Engineer: How does a small protein grip a surface that mixes charges of both signs with nonpolar and hydroxyl-bearing side chains? That is the problem at this site on the copper amine oxidase N-terminal domain-containing protein from Paenibacillus uliginis.

The target sequence is: MWGWGGNKRFALGVPRNSIDGIVYTPQRMQTPINVTINGELLTSSFPSIMSNSQITIPLKDTAKALRAELVITPSSSDTAKTLYTIKHNQTSASFRINQLQGEVNGKKVTLSSPPYITPGAIMIPVSLLKQMGLEVTWNSKLSELSISSK

The starting minibinder, 91 residues long, is: DDYRSYRRFIRALRRALRENGGTLTAAQLRRVLDDLLARGVDTPLIRFIRDLLDDGANVTFTGYDDDTIIMTFTYPDDDDIIRIEIDLTAQ

Predicted structure:
């Protein structure tokens, strides 16, 4: 599921988030988007998603494309408190799943949306990368997100 | 139960490391993870690591003797890494 072409992939009625197969509330459409990192298309088994004007991207593939170090520090008392740290150049950012508060270089920041887990993927808000000082640009005509490091 | 699954994962990993001199190959690590999943020990971290191995990542273990398990994952032709750091002092 790669970021080819615009948002028509998102209009295909992707299966709903339900625990027992029953949709309890209407679900907003999650729209896959194209992402380039330093001029190269981000390839992943997990699509980058736009929903409610918020963009989330797959952590593993993004870190690899940025040549960033990803450090995962599990909590022995509560796996929901696992700390995720991404290090790129001399900038270190950390976050926890389902938490809007993160840190960049030891300073607290508020994320635009909470990081979350899907089966096999950890999804992070692209705003975290912008807060780390990366250049983030959205092209609405191409439905394309561009991320550039220095 | 997530806590119990995490503890079982760490115990299995520590046992495997002890039995293999403080390190595991990617194949040995995958076997540990697959055995855990088969027994119903299922965490997002286990699945994340298995996905890295499915992608062909190599793994290196350090810190085994210092109340830490550090798994460093690298890909061929790429010096960038994913590191999973488990601090056993908080266990």
């Amino acid at each position: 599921m790669w970021g080819w072409g615009g948002n028509k992939r998102f209009a295909l009625g992707v299966p709903r988030n339900s625990i027992d197969g029953i949709v309890y509330t209407p679900q907003r459409m999650q729209t896959p988007i194209n992402v380039t990192i330093n001029g190269e298309l981000l390839t992943s088994s997990f699509p980058s998603i736009m929903s409610n004007s918020q963009i989330t991207i797959p952590l593993k593939d993004t870190a690899k494309a940025l040549r960033a170090e990803l450090v995962i520090t599990p909590s022995s008392s509560d796996t929901a408190k696992t700390l995720y740290t991404i290090k790129h150049n001399q900038t270190s950012a950390s976050f926890r799943i389902n938490q809007l508060q993160g840190e960049v270089n030891g300073k607290k920041v508020t994320l635009s949306s909470p990081p979350y887990i899907t089966p096999g993927a950890i999804m992070i808000p692209v705003s975290l990368l912008k807060q780390m000082g990366l250049e983030v640009t959205w092209n609405s005509k191409l439905s394309e997100l561009s991320i550039s490091s220095k | 139960d997530d806590y119990r699954s995490y503890r079982r994962f760490i115990r299995a990993l520590r046992r495997a490391l002890r039995e293999n001199g403080g390190t595991l190959t990617a194949a040995q690590l995958r076997r540990v993870l697959d055995d855990l999943l088969a027994r119903g020990v299922d965490t997002p971290l286990i699945r994340f690591i298995r996905d890295l191995l499915d992608d062909g990542a190599n793994v290196t273990f350090t810190g085994y003797d210092d109340d830490t398990i550090i798994m460093t994952f690298t890909y061929p032709d790429d010096d960038d890494i994913i590191r999973i750091e488990i601090d056993l002092t908080a266990q």

Analyst: Burying a charged or polar group costs it water, so it generally needs a partner in return. All structures and outcomes here come from prediction rather than measurement, and real binding may differ. The starting design, our first incumbent, has no reliably placed binding mode.

Engineer: The first step is D2S, in the binder's first helix. What happens?

Analyst: Predicted binding is essentially unchanged. Removing this charge leaves the binder without a settled position, and the incumbent stays.

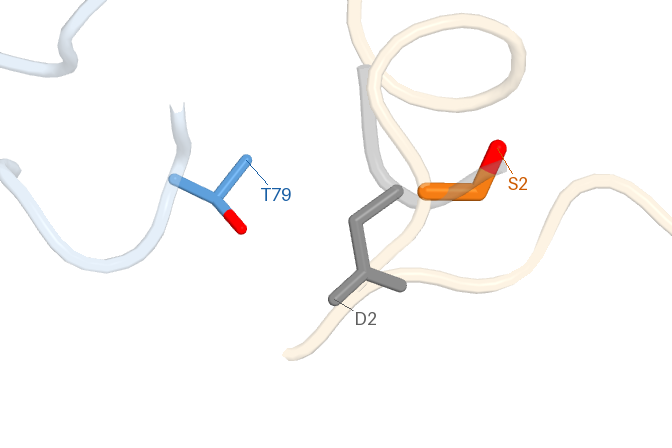
D2S near target Thr79, with the old side chain gray, the new one orange and target residues blue. Only one of the repeated predictions is pictured each time, with dashes for its possible hydrogen bonds; some don't hold up in repeat predictions, and the text doesn't count them.

Engineer: What about D79E, in a binder loop?

Analyst: It makes no real difference to the prediction. The acid is longer, but the docking remains uncertain, so Asp79 stays.

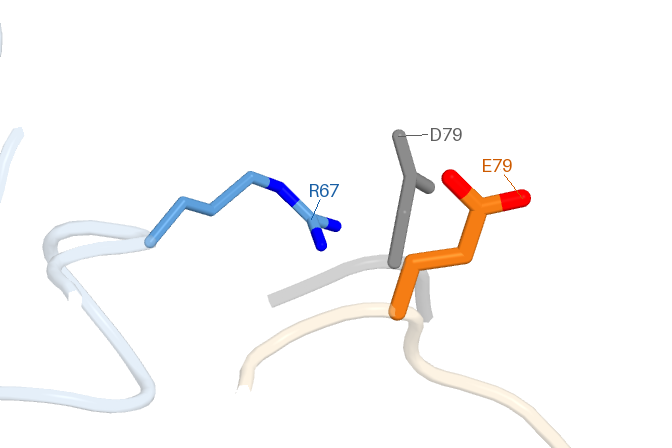
D79E, shown with target Arg67.

Engineer: And F48Y, in the third helix?

Analyst: The predicted effect is negative, and the mutation is dropped. It adds a hydroxyl to the ring, but neither version docks reliably enough for contacts to explain the loss.

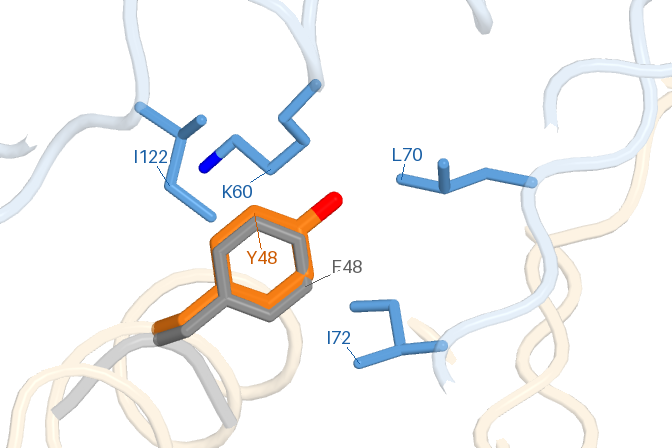
F48Y with target Lys60, Leu70, Ile72 and Ile122.

Engineer: What does R83E do in the binder's third strand?

Analyst: Predicted binding is weaker, so Arg83 stays. The charge is reversed, though without a dependable pose no target partner can be blamed.

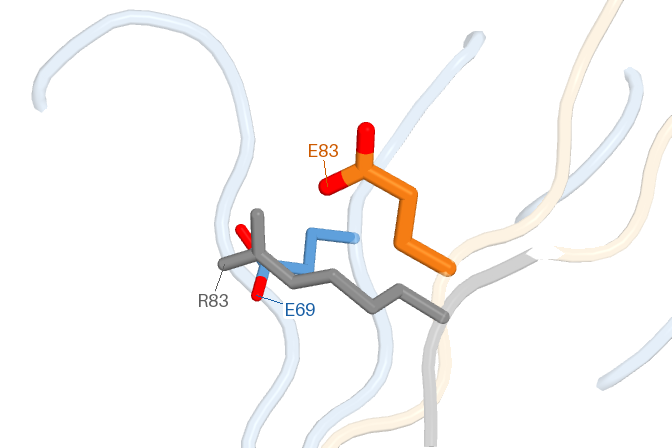
R83E with target Glu69, the old binder laid onto the new pose.

Engineer: And R83Y at the same position?

Analyst: That gives a predicted loss and is discarded. A neutral aromatic also fares worse than arginine, with the binder's placement still unresolved.

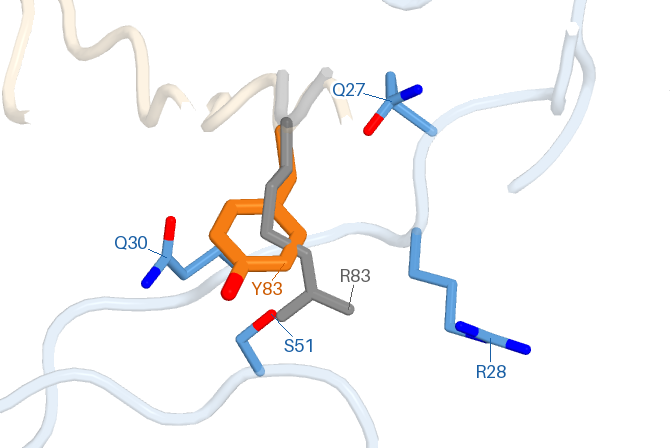
R83Y with target Gln27, Arg28, Gln30 and Ser51, the old binder laid onto the new pose.

Engineer: Next is D80F, in the loop before that strand.

Analyst: The design is predicted to bind far more tightly and becomes the incumbent. The aspartate version had no settled pose, whereas Phe80 now rests against target Lys60, Ala63, Lys64 and Ala68. Lysines have long hydrocarbon stems beneath their charged tips, and together with the alanines these probably give the ring a nonpolar bed that anchors the binder.

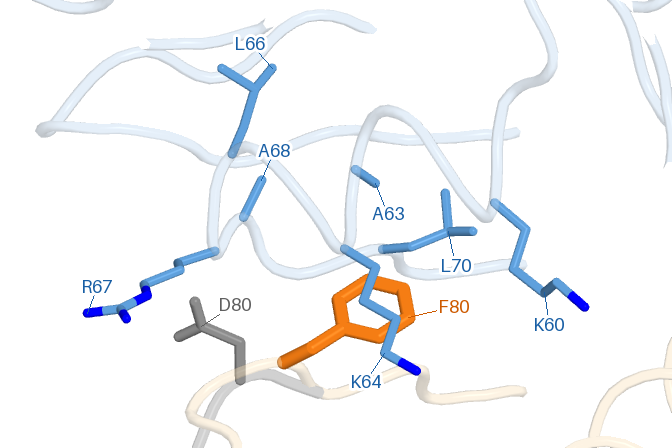
D80F with target Lys60, Ala63, Lys64, Leu66, Arg67, Ala68 and Leu70.

Engineer: How does D55E fare in the third helix?

Analyst: It brings a predicted gain and is carried forward. Binder Asp55 formed a salt bridge with target Lys60 but sat close to target Asp61. The longer glutamate keeps the bridge without that like-charge neighbor, which may explain the gain. It comes even though binder Phe48 loses contact with target Ile122, and binder Asp51 loses its own bridge to Lys60.

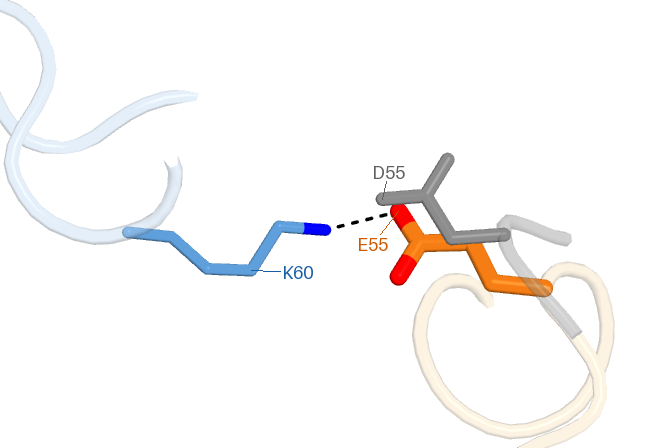
D55E beside target Lys60.

Engineer: What about Y3F, in the first helix?

Analyst: Predicted binding holds level, so Tyr3 stays. Either ring lies against target Ser76 and Ser77, suggesting that the tyrosine hydroxyl adds little.

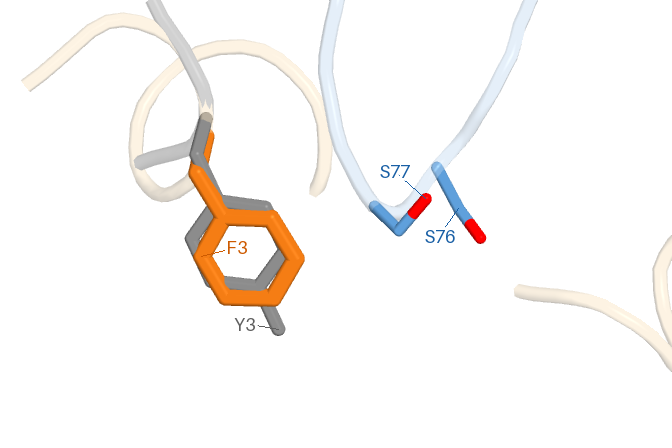
Y3F with target Ser76 and Ser77.

Engineer: What does R83E do on the present incumbent?

Analyst: It is predicted to destabilize the complex and is set aside. Binder Arg83 forms a salt bridge with target Glu69, and glutamate replaces that attraction with neighboring negative charges. The backbone hydrogen bonds to target Leu70 and Ile72 survive, and a contact with target Val71 appears, so the charge reversal is the likely cause.

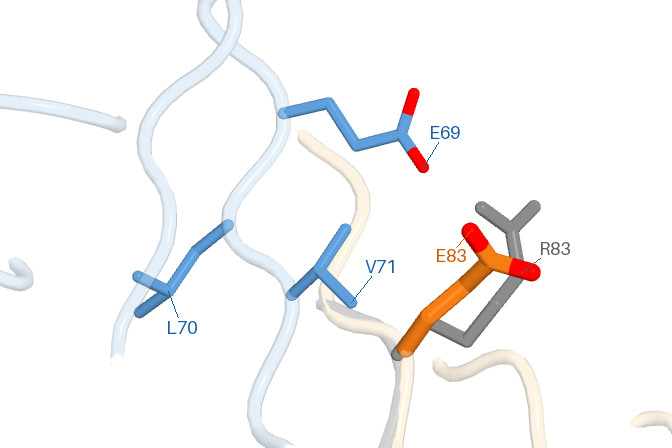
R83E with target Glu69, Leu70 and Val71.

Engineer: And D2E, near the binder's N-terminus?

Analyst: The predicted effect is neutral, and Asp2 remains. Both acids lean on target Thr79, and the extra length finds no new partner.

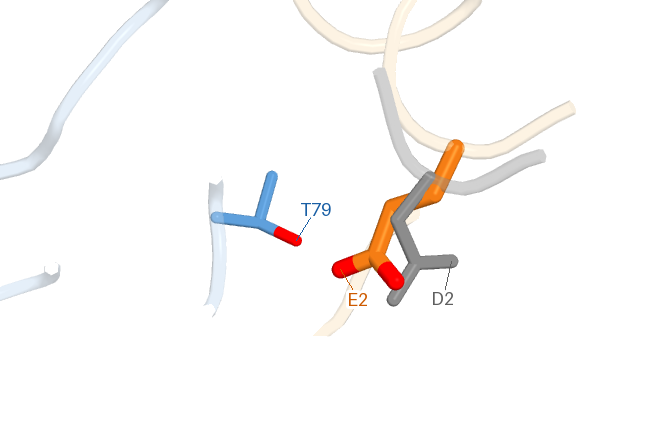
D2E beside target Thr79.

Engineer: What comes of Y3N?

Analyst: Predicted binding is stronger, making this the incumbent. Binder Tyr3 simply lay against target Ser76 and Ser77, while Asn3 hydrogen-bonds to both the backbone and the side chain of target Thr79. A small amide can donate and accept hydrogen bonds, which seems to suit this polar loop better than either aromatic ring.

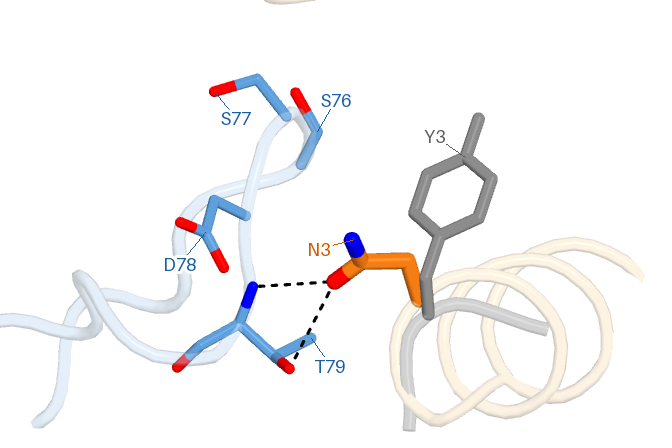
Y3N with target Ser76, Ser77, Asp78 and Thr79.

Engineer: This step combines E55L/F80L/Q91R. What is the result?

Analyst: There is a large predicted loss, and none of them is kept. Binder Leu55 cannot form the salt bridge and only grazes target Lys60. Binder Leu80 still meets target Ala63 and Lys64, but loses the ring's contact with Lys60. At the binder's C-terminus, Arg91 just brushes target Ser76, as glutamine did. Loosening both the ionic and the nonpolar hold on Lys60 is a plausible cause, but the mutations' shares cannot be separated.

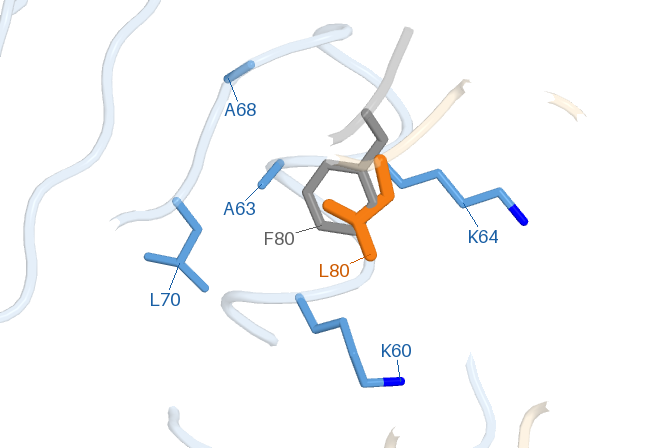
F80L with target Lys60, Ala63, Lys64, Ala68 and Leu70.

Engineer: What about S5D, in the first helix?

Analyst: The prediction hardly moves, and Ser5 stays. Neither side chain makes lasting contact with the target, so the added charge has no evident partner.

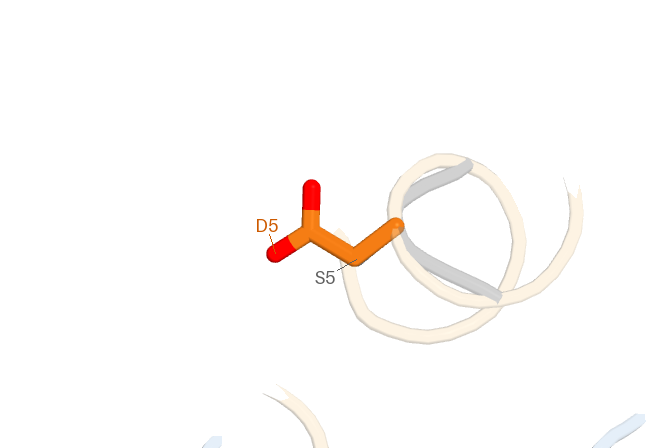
S5D, the old binder laid onto the new pose, with no target residue near enough to draw.

Engineer: How does L52V/D78N/D87P turn out?

Analyst: The set is predicted to stabilize the complex, and all three join the incumbent. In the binder's third helix, Val52 nestles against target Lys60, which leucine only skimmed. In the loop, binder Asn78 gives up aspartate's salt bridge to target Lys64 and keeps only slight contact with it and target Arg67. In the third strand, binder Pro87 lightly touches target Pro74 and Ser76, where aspartate had no steady partner.

Elsewhere, binder Phe48 gains contact with target Leu70, and binder Tyr75 with target Lys64. Against that, binder Glu55 moves near target Asp61, and binder Ala90 loses a backbone hydrogen bond to target Ser76. Better packing may outweigh these costs, but no single mutation can take the credit.

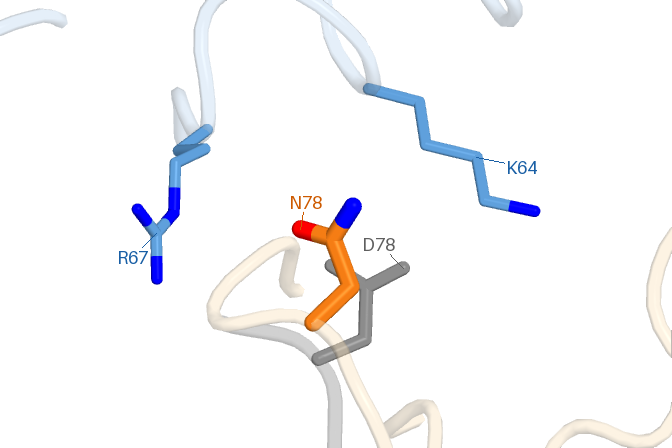
D78N with target Lys64 and Arg67.

Engineer: Then what does N78S do?

Analyst: Predicted binding is about the same, so Asn78 is retained. Serine loses the faint contacts with target Lys64 and Arg67, and binder Gln91 loses a backbone hydrogen bond to target Ser77. Neither the amide nor that bond appears essential.

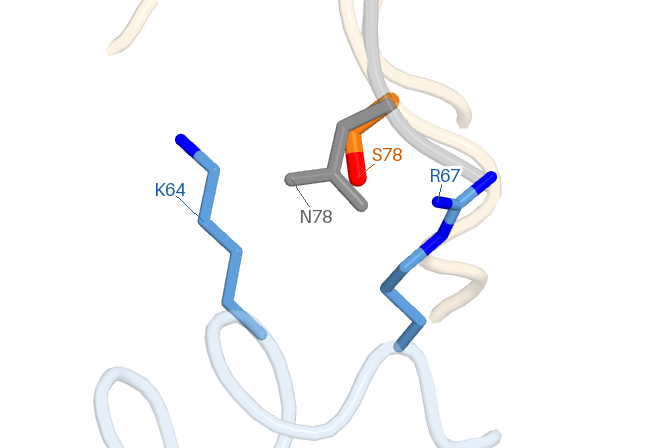
N78S with target Lys64 and Arg67.

Engineer: And F48H/E55S/Q91S together?

Analyst: That design is predicted to bind more weakly, and the incumbent stands. Binder His48 keeps contact with target Lys60 and Ile72 but loses Leu70, perhaps because a smaller, more polar ring suits that patch less. Binder Ser55 escapes target Asp61 but forfeits the Lys60 salt bridge, only glancing off Lys60 and Lys64. Binder Ser91 loses glutamine's backbone hydrogen bonds to target Ser76 and Ser77. Binder Asp51 regains its bridge to Lys60, apparently without making up the difference. Any of the three mutations could contribute.

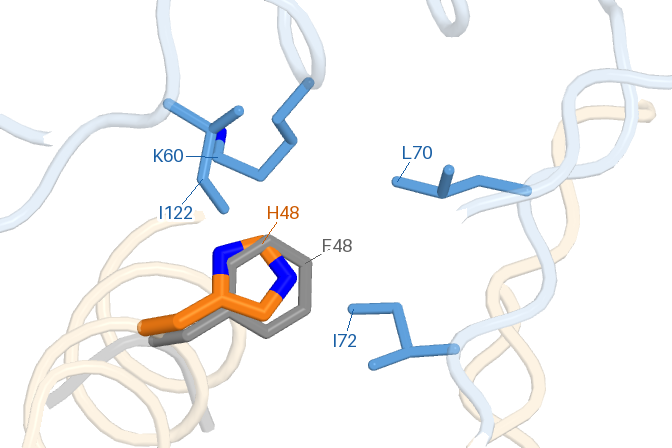
F48H with target Lys60, Leu70, Ile72 and Ile122.

Engineer: What about A90D, in the binder's tail?

Analyst: There is no clear predicted gain or loss, and it is not adopted. Alanine only brushed target Ser76, and aspartate makes no stable contact. Binder Gln91 again loses its backbone hydrogen bond to target Ser77, at no evident cost.

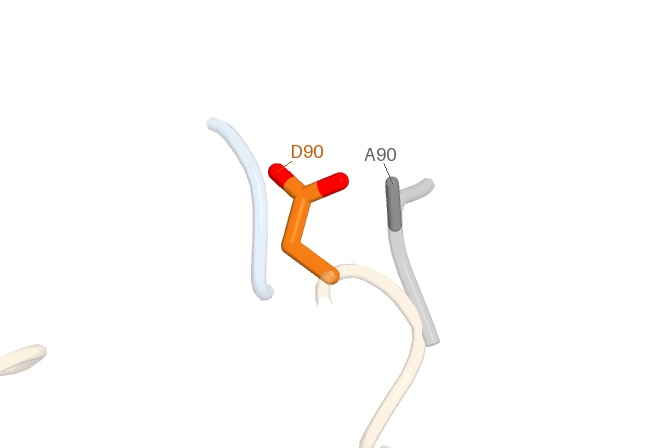
A90D, the old binder laid onto the new pose, with no target residue near enough to draw.

Engineer: And A90V?

Analyst: The predicted effect is negligible, so Ala90 stays. Valine touches target Ser76 as lightly as alanine, and the same Gln91 bond disappears. This position seems too peripheral for charge or bulk to matter much.

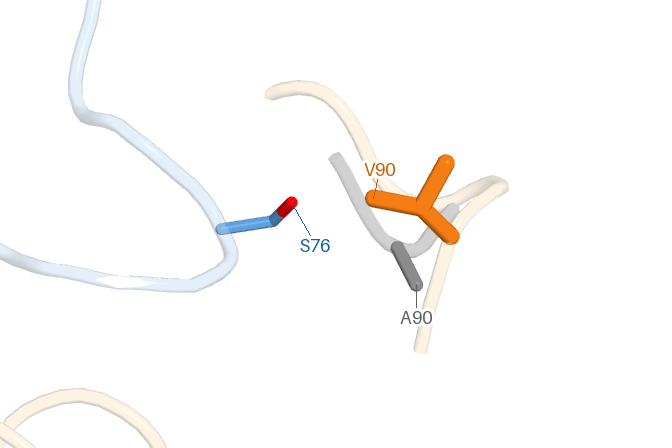
A90V beside target Ser76.

Engineer: Which design comes out best overall?

Analyst: The one carrying Y3N/L52V/D55E/D78N/D80F/D87P. It is predicted to bind far more tightly than the start, with a confidently modelled interface.

Its sequence is: DDNRSYRRFIRALRRALRENGGTLTAAQLRRVLDDLLARGVDTPLIRFIRDVLDEGANVTFTGYDDDTIIMTFTYPDNDFIIRIEIPLTAQ

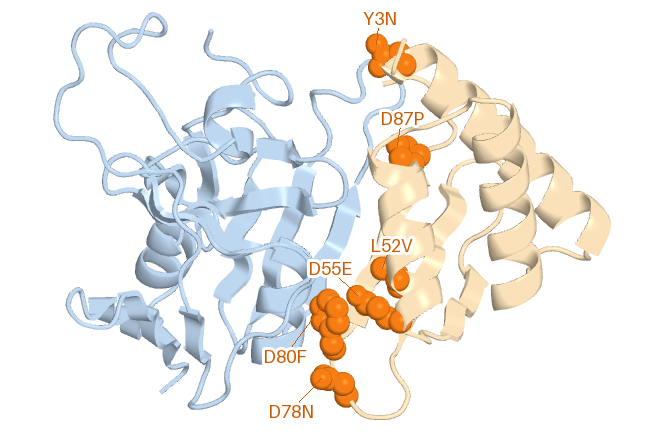
The final complex, with the target pale blue, the binder pale orange and side chains that differ from the start as orange spheres.

Engineer: So what does this target want from a binder?

Analyst: The predictions favor an aromatic anchor at binder position 80, where phenylalanine covers target Lys60, Ala63, Lys64 and Leu70. Nonpolar binder residues Phe48, Val52 and Ile82 also gather around target Lys60, while a glutamate at binder position 55 pairs with its charge.

They also favor a strand laid along the target's own. Binder Ile81, Arg83 and Glu85 make backbone hydrogen bonds along target Leu70 to Ile72, with a positive side chain at 83 facing target Glu69. Binder Tyr6, Ile84 and Ile86 cover target Pro74, and binder Asp79 pairs with target Arg67, though these contacts are not tested individually in the docked design. At the polar loop, a small hydrogen-bonding side chain such as binder Asn3 is preferred to a ring, and binder positions 2, 5, 78 and 90 look tolerant.

The predictions argue against an acid at binder position 80 or 83. More tentatively, since the evidence comes from combined mutations or uncertain poses, they argue against removing the acid at 55, shrinking the ring at 80 or making the ring at 48 more polar.